The target is the FKBP-type PPIase domain of trigger factor from Ehrlichia chaffeensis: SDKLVIDYQNKIKGKILRGGSAKDFVLVLGKGVALREFEDQLIGMKVGESKTFPLTFPNDYGMVHLAGKTTDMSVTVKSVYVMKGM

The starting binder is a nanobody, numbered sequentially rather than by an antibody scheme: QVQLQESGGGLVQAGGSLRLSCAAAGRTDILYEMGWFRQAPGKEREFVGTMDADGGDTYYADSVKGRFIISRDNAKNTVYLQMNSLKPEDTAVYYCAAGGPLANSGNLYPYWGQGTQVTVSS

A model of the two together, with the target as the first chain:
């Protein structure tokens, strides 16, 4: 599994969701730590790459105010640890 | 990493009140919801209530609705549980828990405190 160090910013209608931004956040893909929908978008990203994508929370997501919502997620990959192509 | 520390537990007579506090430290910039769970002796841990980061909406277990009030001080990264009209059934270890808006559906609250004992006597 890749270990990533990322910056991210998650917005709803142009406003940063509280708790939705971080710098130098460490994330290990494939461990079930973050939303699967989020992790899937990061697969194959390279150091220095930035990506903006819609992120839709599951309709049955347990944080009621986020359930079914779609946000604009921006991610920049700062570091990737493990072999490329995983 | 997020560290959570509860305080304010103790012994109180039925009908009385207590206020619990939970201070968050570390990577608090990633948190969205904070809330409370409790575990009585011989029982499974149960949900008490939560509040989102913006302090807008709360959700409470039916057993505490109308008696417990969650509030938050964002400047101090602290959530409170005001417990009123306490009953012996409220006796439990109370835990603070927190999660960010990217938390996996299977583990909404990856961060937990050590717990604080609340004992309600007749």

At the site, binder CDR3 places L102 among target strand and helix residues Y8, F38 and M73, and runs along the target loops at G32–L35 and Y61–M63. CDR1 meets target L17, K23, F25, M63 and L66, while CDR2 reaches target R18 and H65.

All structures and the effects of all swaps are computed predictions, not measurements. Each mutant is built from and compared with the current lead, initially the starting binder.

## Mutant 1: A53S, A103G

Binder A53 in CDR2 rests against target R18, and binder A103 in CDR3 forms a backbone hydrogen bond to target Y61. By the model, the mutant is more likely to bind, and it becomes the current lead. S53 adds a hydrogen bond to R18 and G103 keeps the Y61 bond, although binder N104 loses its bond to the target A34 backbone. The new hydroxyl or a more flexible CDR3 could explain the gain.

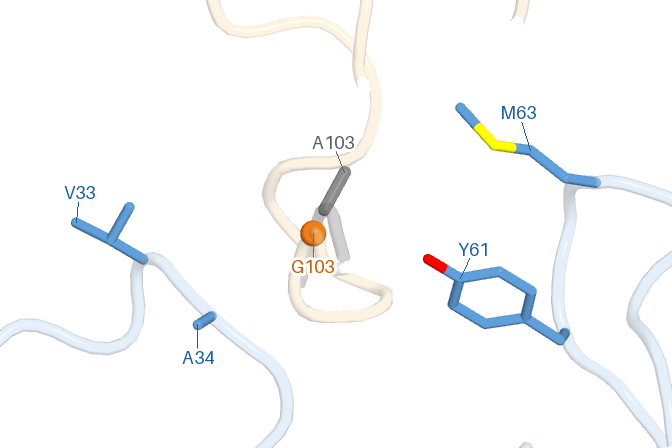
A103G near target V33, A34, Y61 and M63, with the old side chain gray, the new one orange and target residues blue. The close-ups each come from a single predicted structure, whose polar contacts are dashed; the discussion ignores those that don't recur across predictions.

## Mutant 2: Y32Q, G99Y

Binder Y32 in CDR1 lies against target L17, R18, M63 and L66, while binder G99 in CDR3 grazes M63. The model finds this mutant much less likely to bind and cannot place it reliably. Glutamine may cover this largely hydrophobic patch poorly, and tyrosine may not fit where glycine sat.

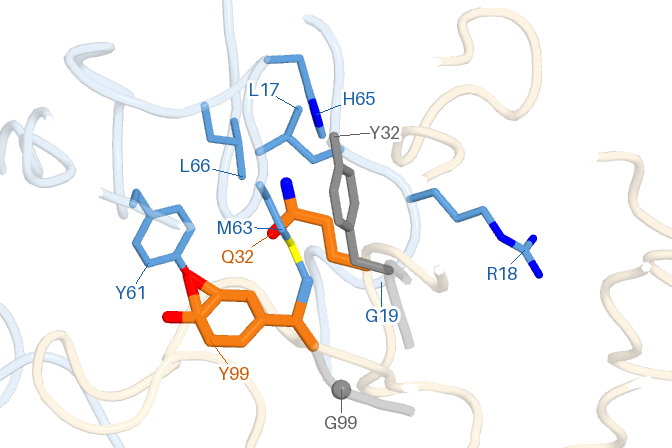
Y32Q and G99Y with target L17, R18, M63 and L66.

## Mutant 3: G99L, G100A

Both binder glycines make only slight contact with target M63. Binding becomes far less likely by the model, and no dependable pose emerges. With so little contact to lose, the cause may be loop shape, since glycine permits backbone angles that other residues disfavor.

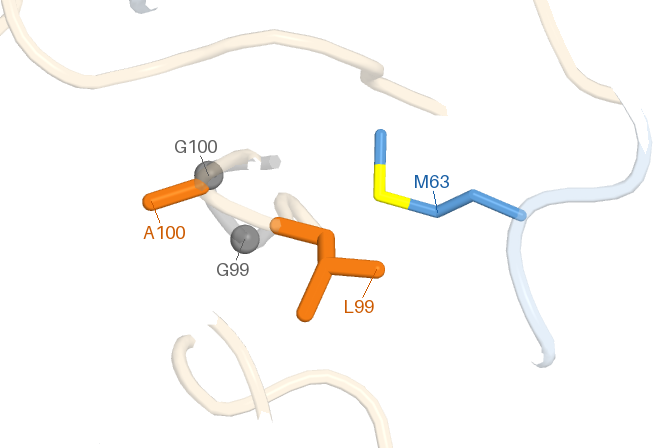
G99L and G100A beside target M63.

## Mutant 4: G103P, N107D

Binder G103 hydrogen bonds to target Y61 through its backbone, and binder N107, also in CDR3, brushes target G32 and V33. The predicted chance of binding falls sharply. P103 loses the bond, D107 makes no persistent contact, and binder S53 loses its bond to target R18. Proline's rigid ring and lack of an amide hydrogen probably suit this stretch poorly, though the new charge may contribute.

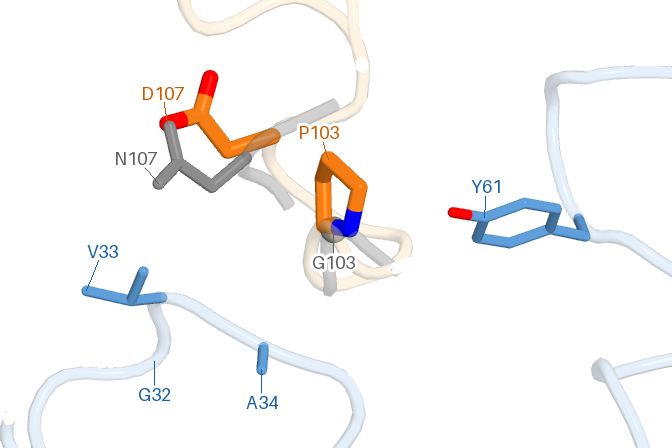
G103P and N107D with target G32, V33, A34 and Y61.

## Mutant 5: L31I, G100Y

Binder L31 in CDR1 lightly touches target R18 and G19, as binder G100 does target M63. This pair is less likely to bind, by the model. I31 only skims G19 and Y100 reaches target F25, while binder S53 and D57 let go of target R18 and H65, respectively. The added ring may shift the binder, gaining contact at CDR2's expense.

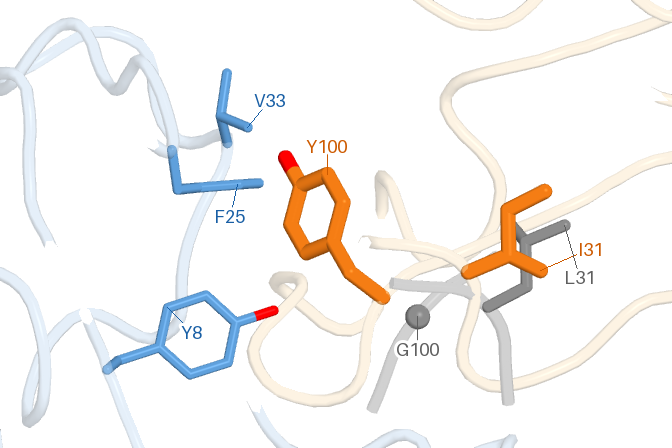
G100Y and L31I with target Y8, F25 and V33.

## Mutant 6: Y32D, L108F

Binder Y32 covers target L17, R18, M63 and L66, and binder L108 in CDR3 lies along target Y61–M63. The model rates binding as far less likely and settles on no clear arrangement. Aspartate brings a charge to a mostly nonpolar patch, and phenylalanine may fit leucine's place badly.

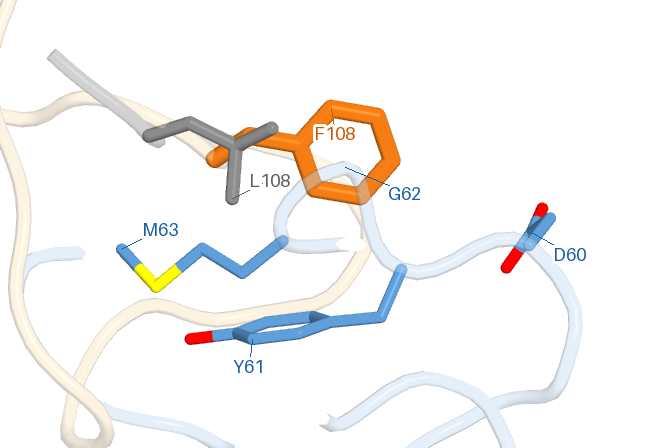
L108F beside target D60, Y61, G62 and M63.

## Mutant 7: R27K, N104H

Binder R27 in CDR1 hydrogen bonds to the backbone of target K23 and D24. Binder N104 in CDR3 sits against target G32 and A34 and pairs backbones with V33. Modelled binding is much less likely, with the pose unresolved. Lysine keeps the charge but may not reproduce arginine's spread of hydrogen bonds, and histidine may crowd the backbone pairing.

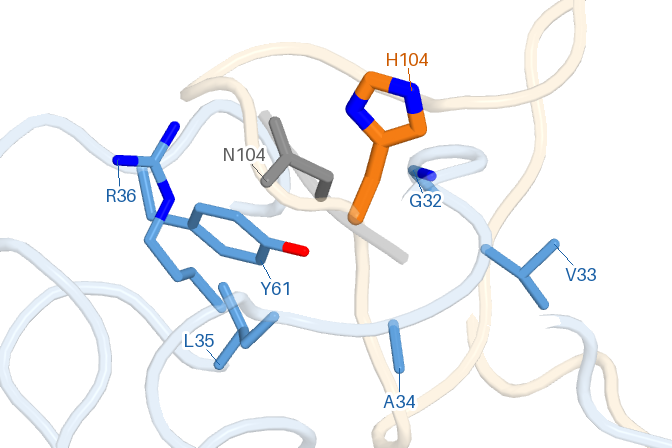
N104H with target G32–R36 and Y61.

## Mutant 8: L31I, L108E

Binder L31 grazes target R18 and G19, and binder L108 rests on target Y61–M63. The swaps lower the predicted likelihood of binding. I31 stays marginal and E108 has no lasting contact. Binder L102 loses target M73 and binder G103 its bond to target Y61, while binder Q1 picks up target F25 and V26. Glutamate probably prefers water to this surface, letting CDR3 slip.

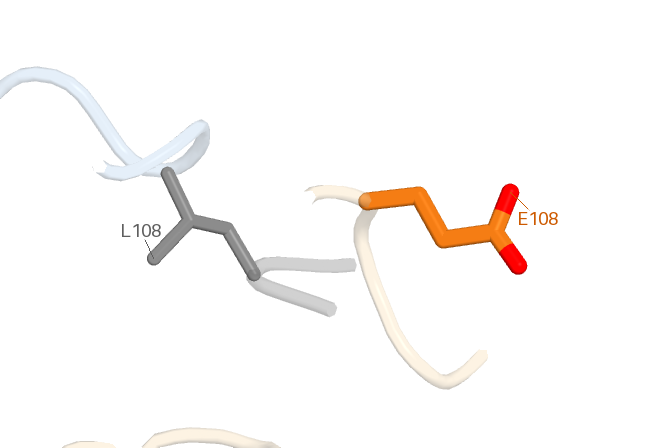
L108E, with the old binder laid onto the new pose and no target residue near enough to draw.

## Mutant 9: G99A, L108N

Binder G99 just reaches target M63, next to binder L108's contact with target Y61–M63. The result is far less likely to bind, by the model, and has no trustworthy pose. Even a methyl group may be too much at 99, or polar asparagine may fail to replace leucine's hydrophobic contact.

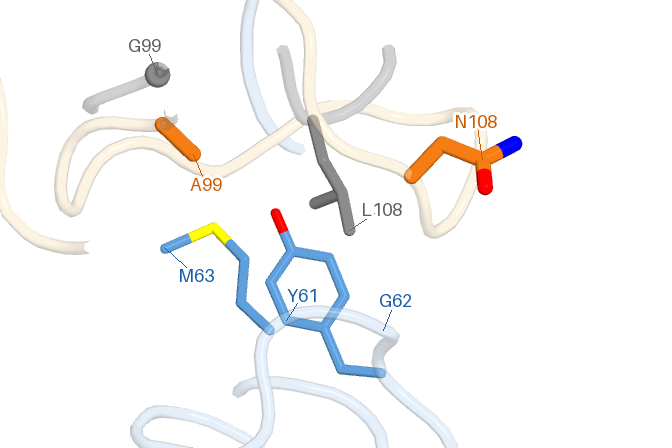
L108N and G99A with target Y61, G62 and M63.

## Mutant 10: P101Q, G103L

Binder P101 in CDR3 meets target L17 and G19, and the binder G103 backbone bonds to target Y61. The model makes binding much less likely and leaves the placement uncertain. The swaps flank the inserted binder L102, so losing proline's stiffness or adding bulk at 103 could misalign it.

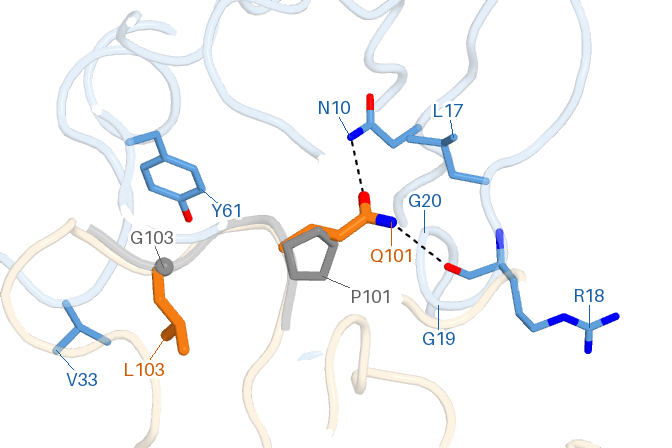
P101Q and G103L with target L17–G20, V33 and Y61.

## Mutant 11: Y32F, G100R

Binder Y32 contacts target L17, R18, M63 and L66, while binder G100 skims M63. Predicted odds of binding drop steeply, and no convincing complex forms. A long, charged arginine may disrupt CDR3, but its effect cannot be separated from the loss of the tyrosine hydroxyl.

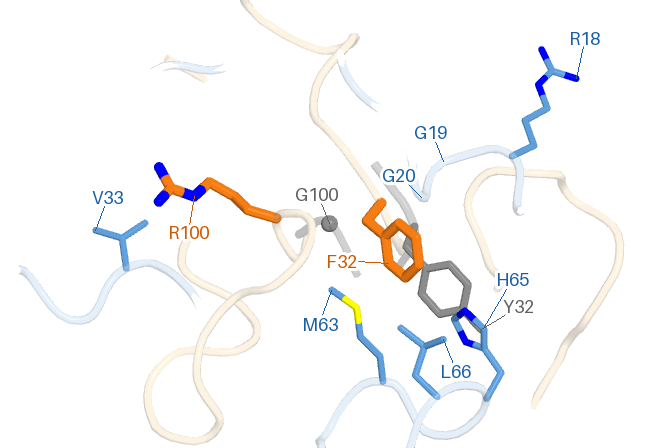
Y32F and G100R with target R18, V33, M63 and L66.

## Mutant 12: D52S, S53G

In CDR2, binder D52 touches and hydrogen bonds to target H65, and binder S53 does the same with target R18. By the model, this mutant is far more likely to bind, and it becomes the current lead. Both bonds disappear, leaving S52 and G53 in only light contact, while binder framework residue N74 gains a hydrogen bond to R18. Smaller residues may let CDR2 settle better around R18, or removing a charge may help. The contacts alone do not explain so large a gain.

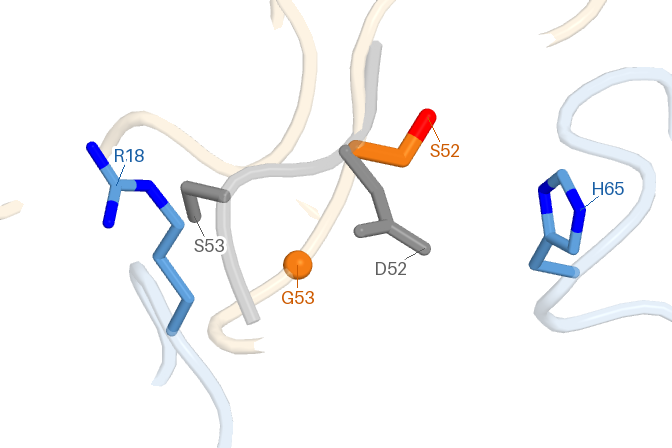
S53G and D52S with target R18 and H65, the old binder laid onto the new pose.

## Mutant 13: Y32F, E33A

In the current lead, binder Y32 lies against target R18, M63 and L66, and its CDR1 neighbor E33 also meets M63. The model judges the mutant much less likely to bind and offers no reliable pose. Trimming both side chains may leave M63 poorly enclosed.

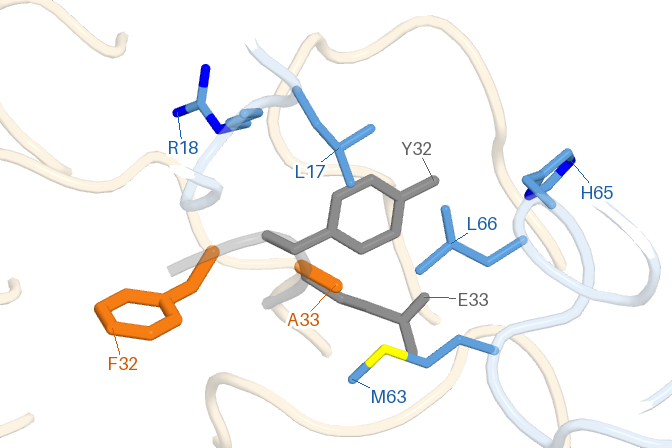
Y32F and E33A with target R18, M63, H65 and L66, the mutant laid onto the earlier design's pose.

## Mutant 14: Y32F, D57S

Binder Y32 covers target R18, M63 and L66, and binder D57 in CDR2 leans on target H65. Binding is far less likely in the model. F32 keeps those contacts and adds H65, but S57 disengages. Binder Y59 also loses target V64, and binder N107 its bond to the target V33 backbone. Serine may be too short to hold the helix bearing V64 and H65.

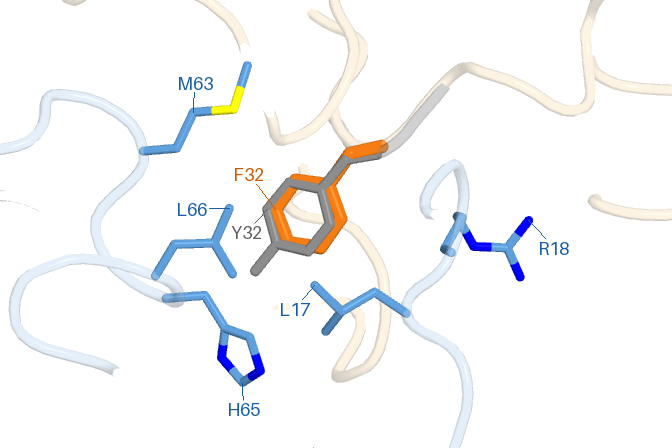
Y32F with target L17, R18, M63, H65 and L66.

## Mutant 15: Y32F, G100T

Binder Y32 and G100 both meet target M63, the glycine only lightly. The modelled chance of binding declines. F32 trades M63 for target H65, and T100 grazes target Y8 and M63. Binder P101 gains a backbone bond to target N10, but binder L31 and G103 lose theirs to target G19 and Y61, respectively. A side chain at 100 may again displace the loops.

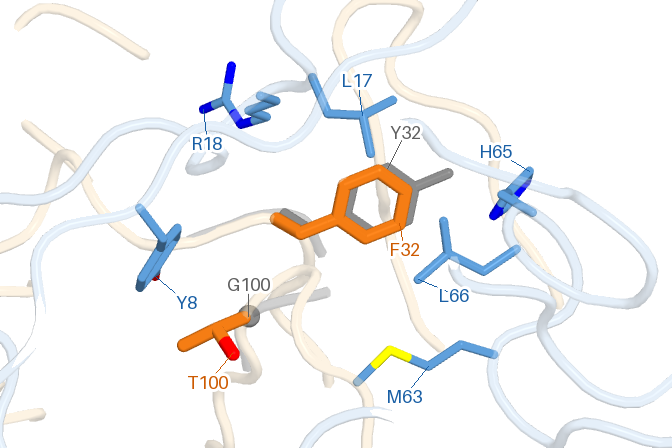
Y32F and G100T with target Y8, R18, M63, H65 and L66.

## Mutant 16: Y32F, L108P

Binder Y32 sits on target R18, M63 and L66, and binder L108 on target Y61–M63. According to the model, the mutant is much less likely to bind. Both new residues retain these contacts and F32 gains more, yet binder L102 loses target M73 and binder G103 its bond to Y61. Proline may distort CDR3 while preserving local contact, though Y32F could share the cost.

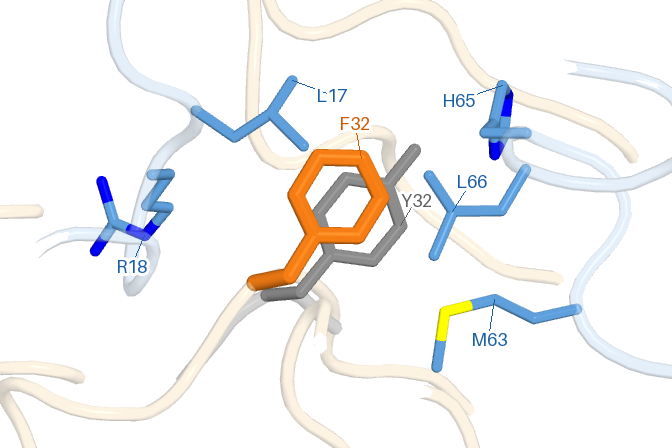
Y32F among target L17, R18, M63, H65 and L66.

## Mutant 17: L31I, S105R

Binder L31 pairs backbones with target G19, and binder S105 in CDR3 brushes target Y61. This mutant is less likely to bind, by the model. R105 forms a salt bridge with target D60, but I31 loses the G19 bond. Isoleucine's branching near the backbone may disturb CDR1, and the salt bridge apparently does not compensate.

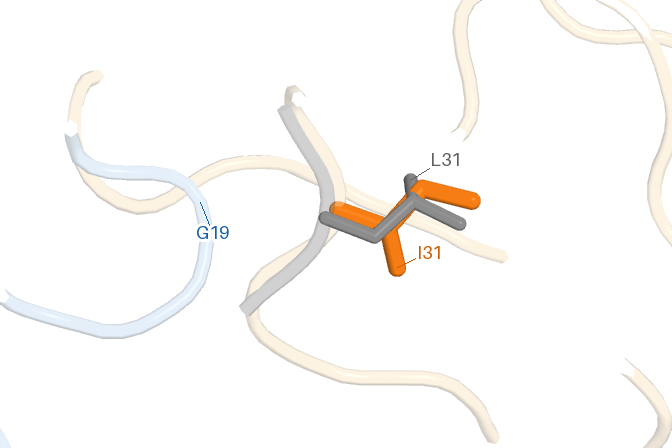
L31I beside target G19.

## The best design and what the target wants

Mutant 12 is the best design, carrying D52S, A53G and A103G relative to the start: QVQLQESGGGLVQAGGSLRLSCAAAGRTDILYEMGWFRQAPGKEREFVGTMSGDGGDTYYADSVKGRFIISRDNAKNTVYLQMNSLKPEDTAVYYCAAGGPLGNSGNLYPYWGQGTQVTVSS

By the model, it is far more likely to bind than the starting nanobody, although its predicted interface is only moderately confident.

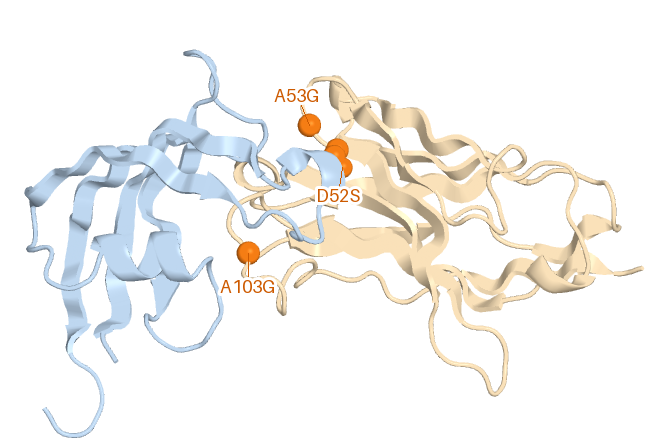
The final complex, with the target pale blue, the binder pale orange and side chains that differ from the start as orange spheres.

Because all swaps came in pairs, preferences at single positions remain inferences. The predictions favor a CDR3 that seats hydrophobic L102, never itself varied, among target Y8, F38 and M73, with backbone bonds from binder 102, 103 and 104 to target L35, Y61 and V33, respectively. That arrangement appears best served by glycines at binder 99, 100 and 103, proline at 101, asparagine at 104 and leucine at 108 against target Y61–M63.

In CDR1, they favor R27 bonding to the target K23 and D24 backbone, L31 beside target G19, and Y32 and E33 around target M63. Every mutant that replaces Y32 fares worse, even with phenylalanine. In CDR2, they favor small, uncharged residues at 52 and 53, with D57 against target H65, and D54 and framework N74 engaging target R18.

The predictions disfavor side chains at binder 99 and 100, bulk or proline at 103, and polar, aromatic or proline replacements at 108. They also caution against trading backbone hydrogen bonds for new side-chain contacts, even a salt bridge.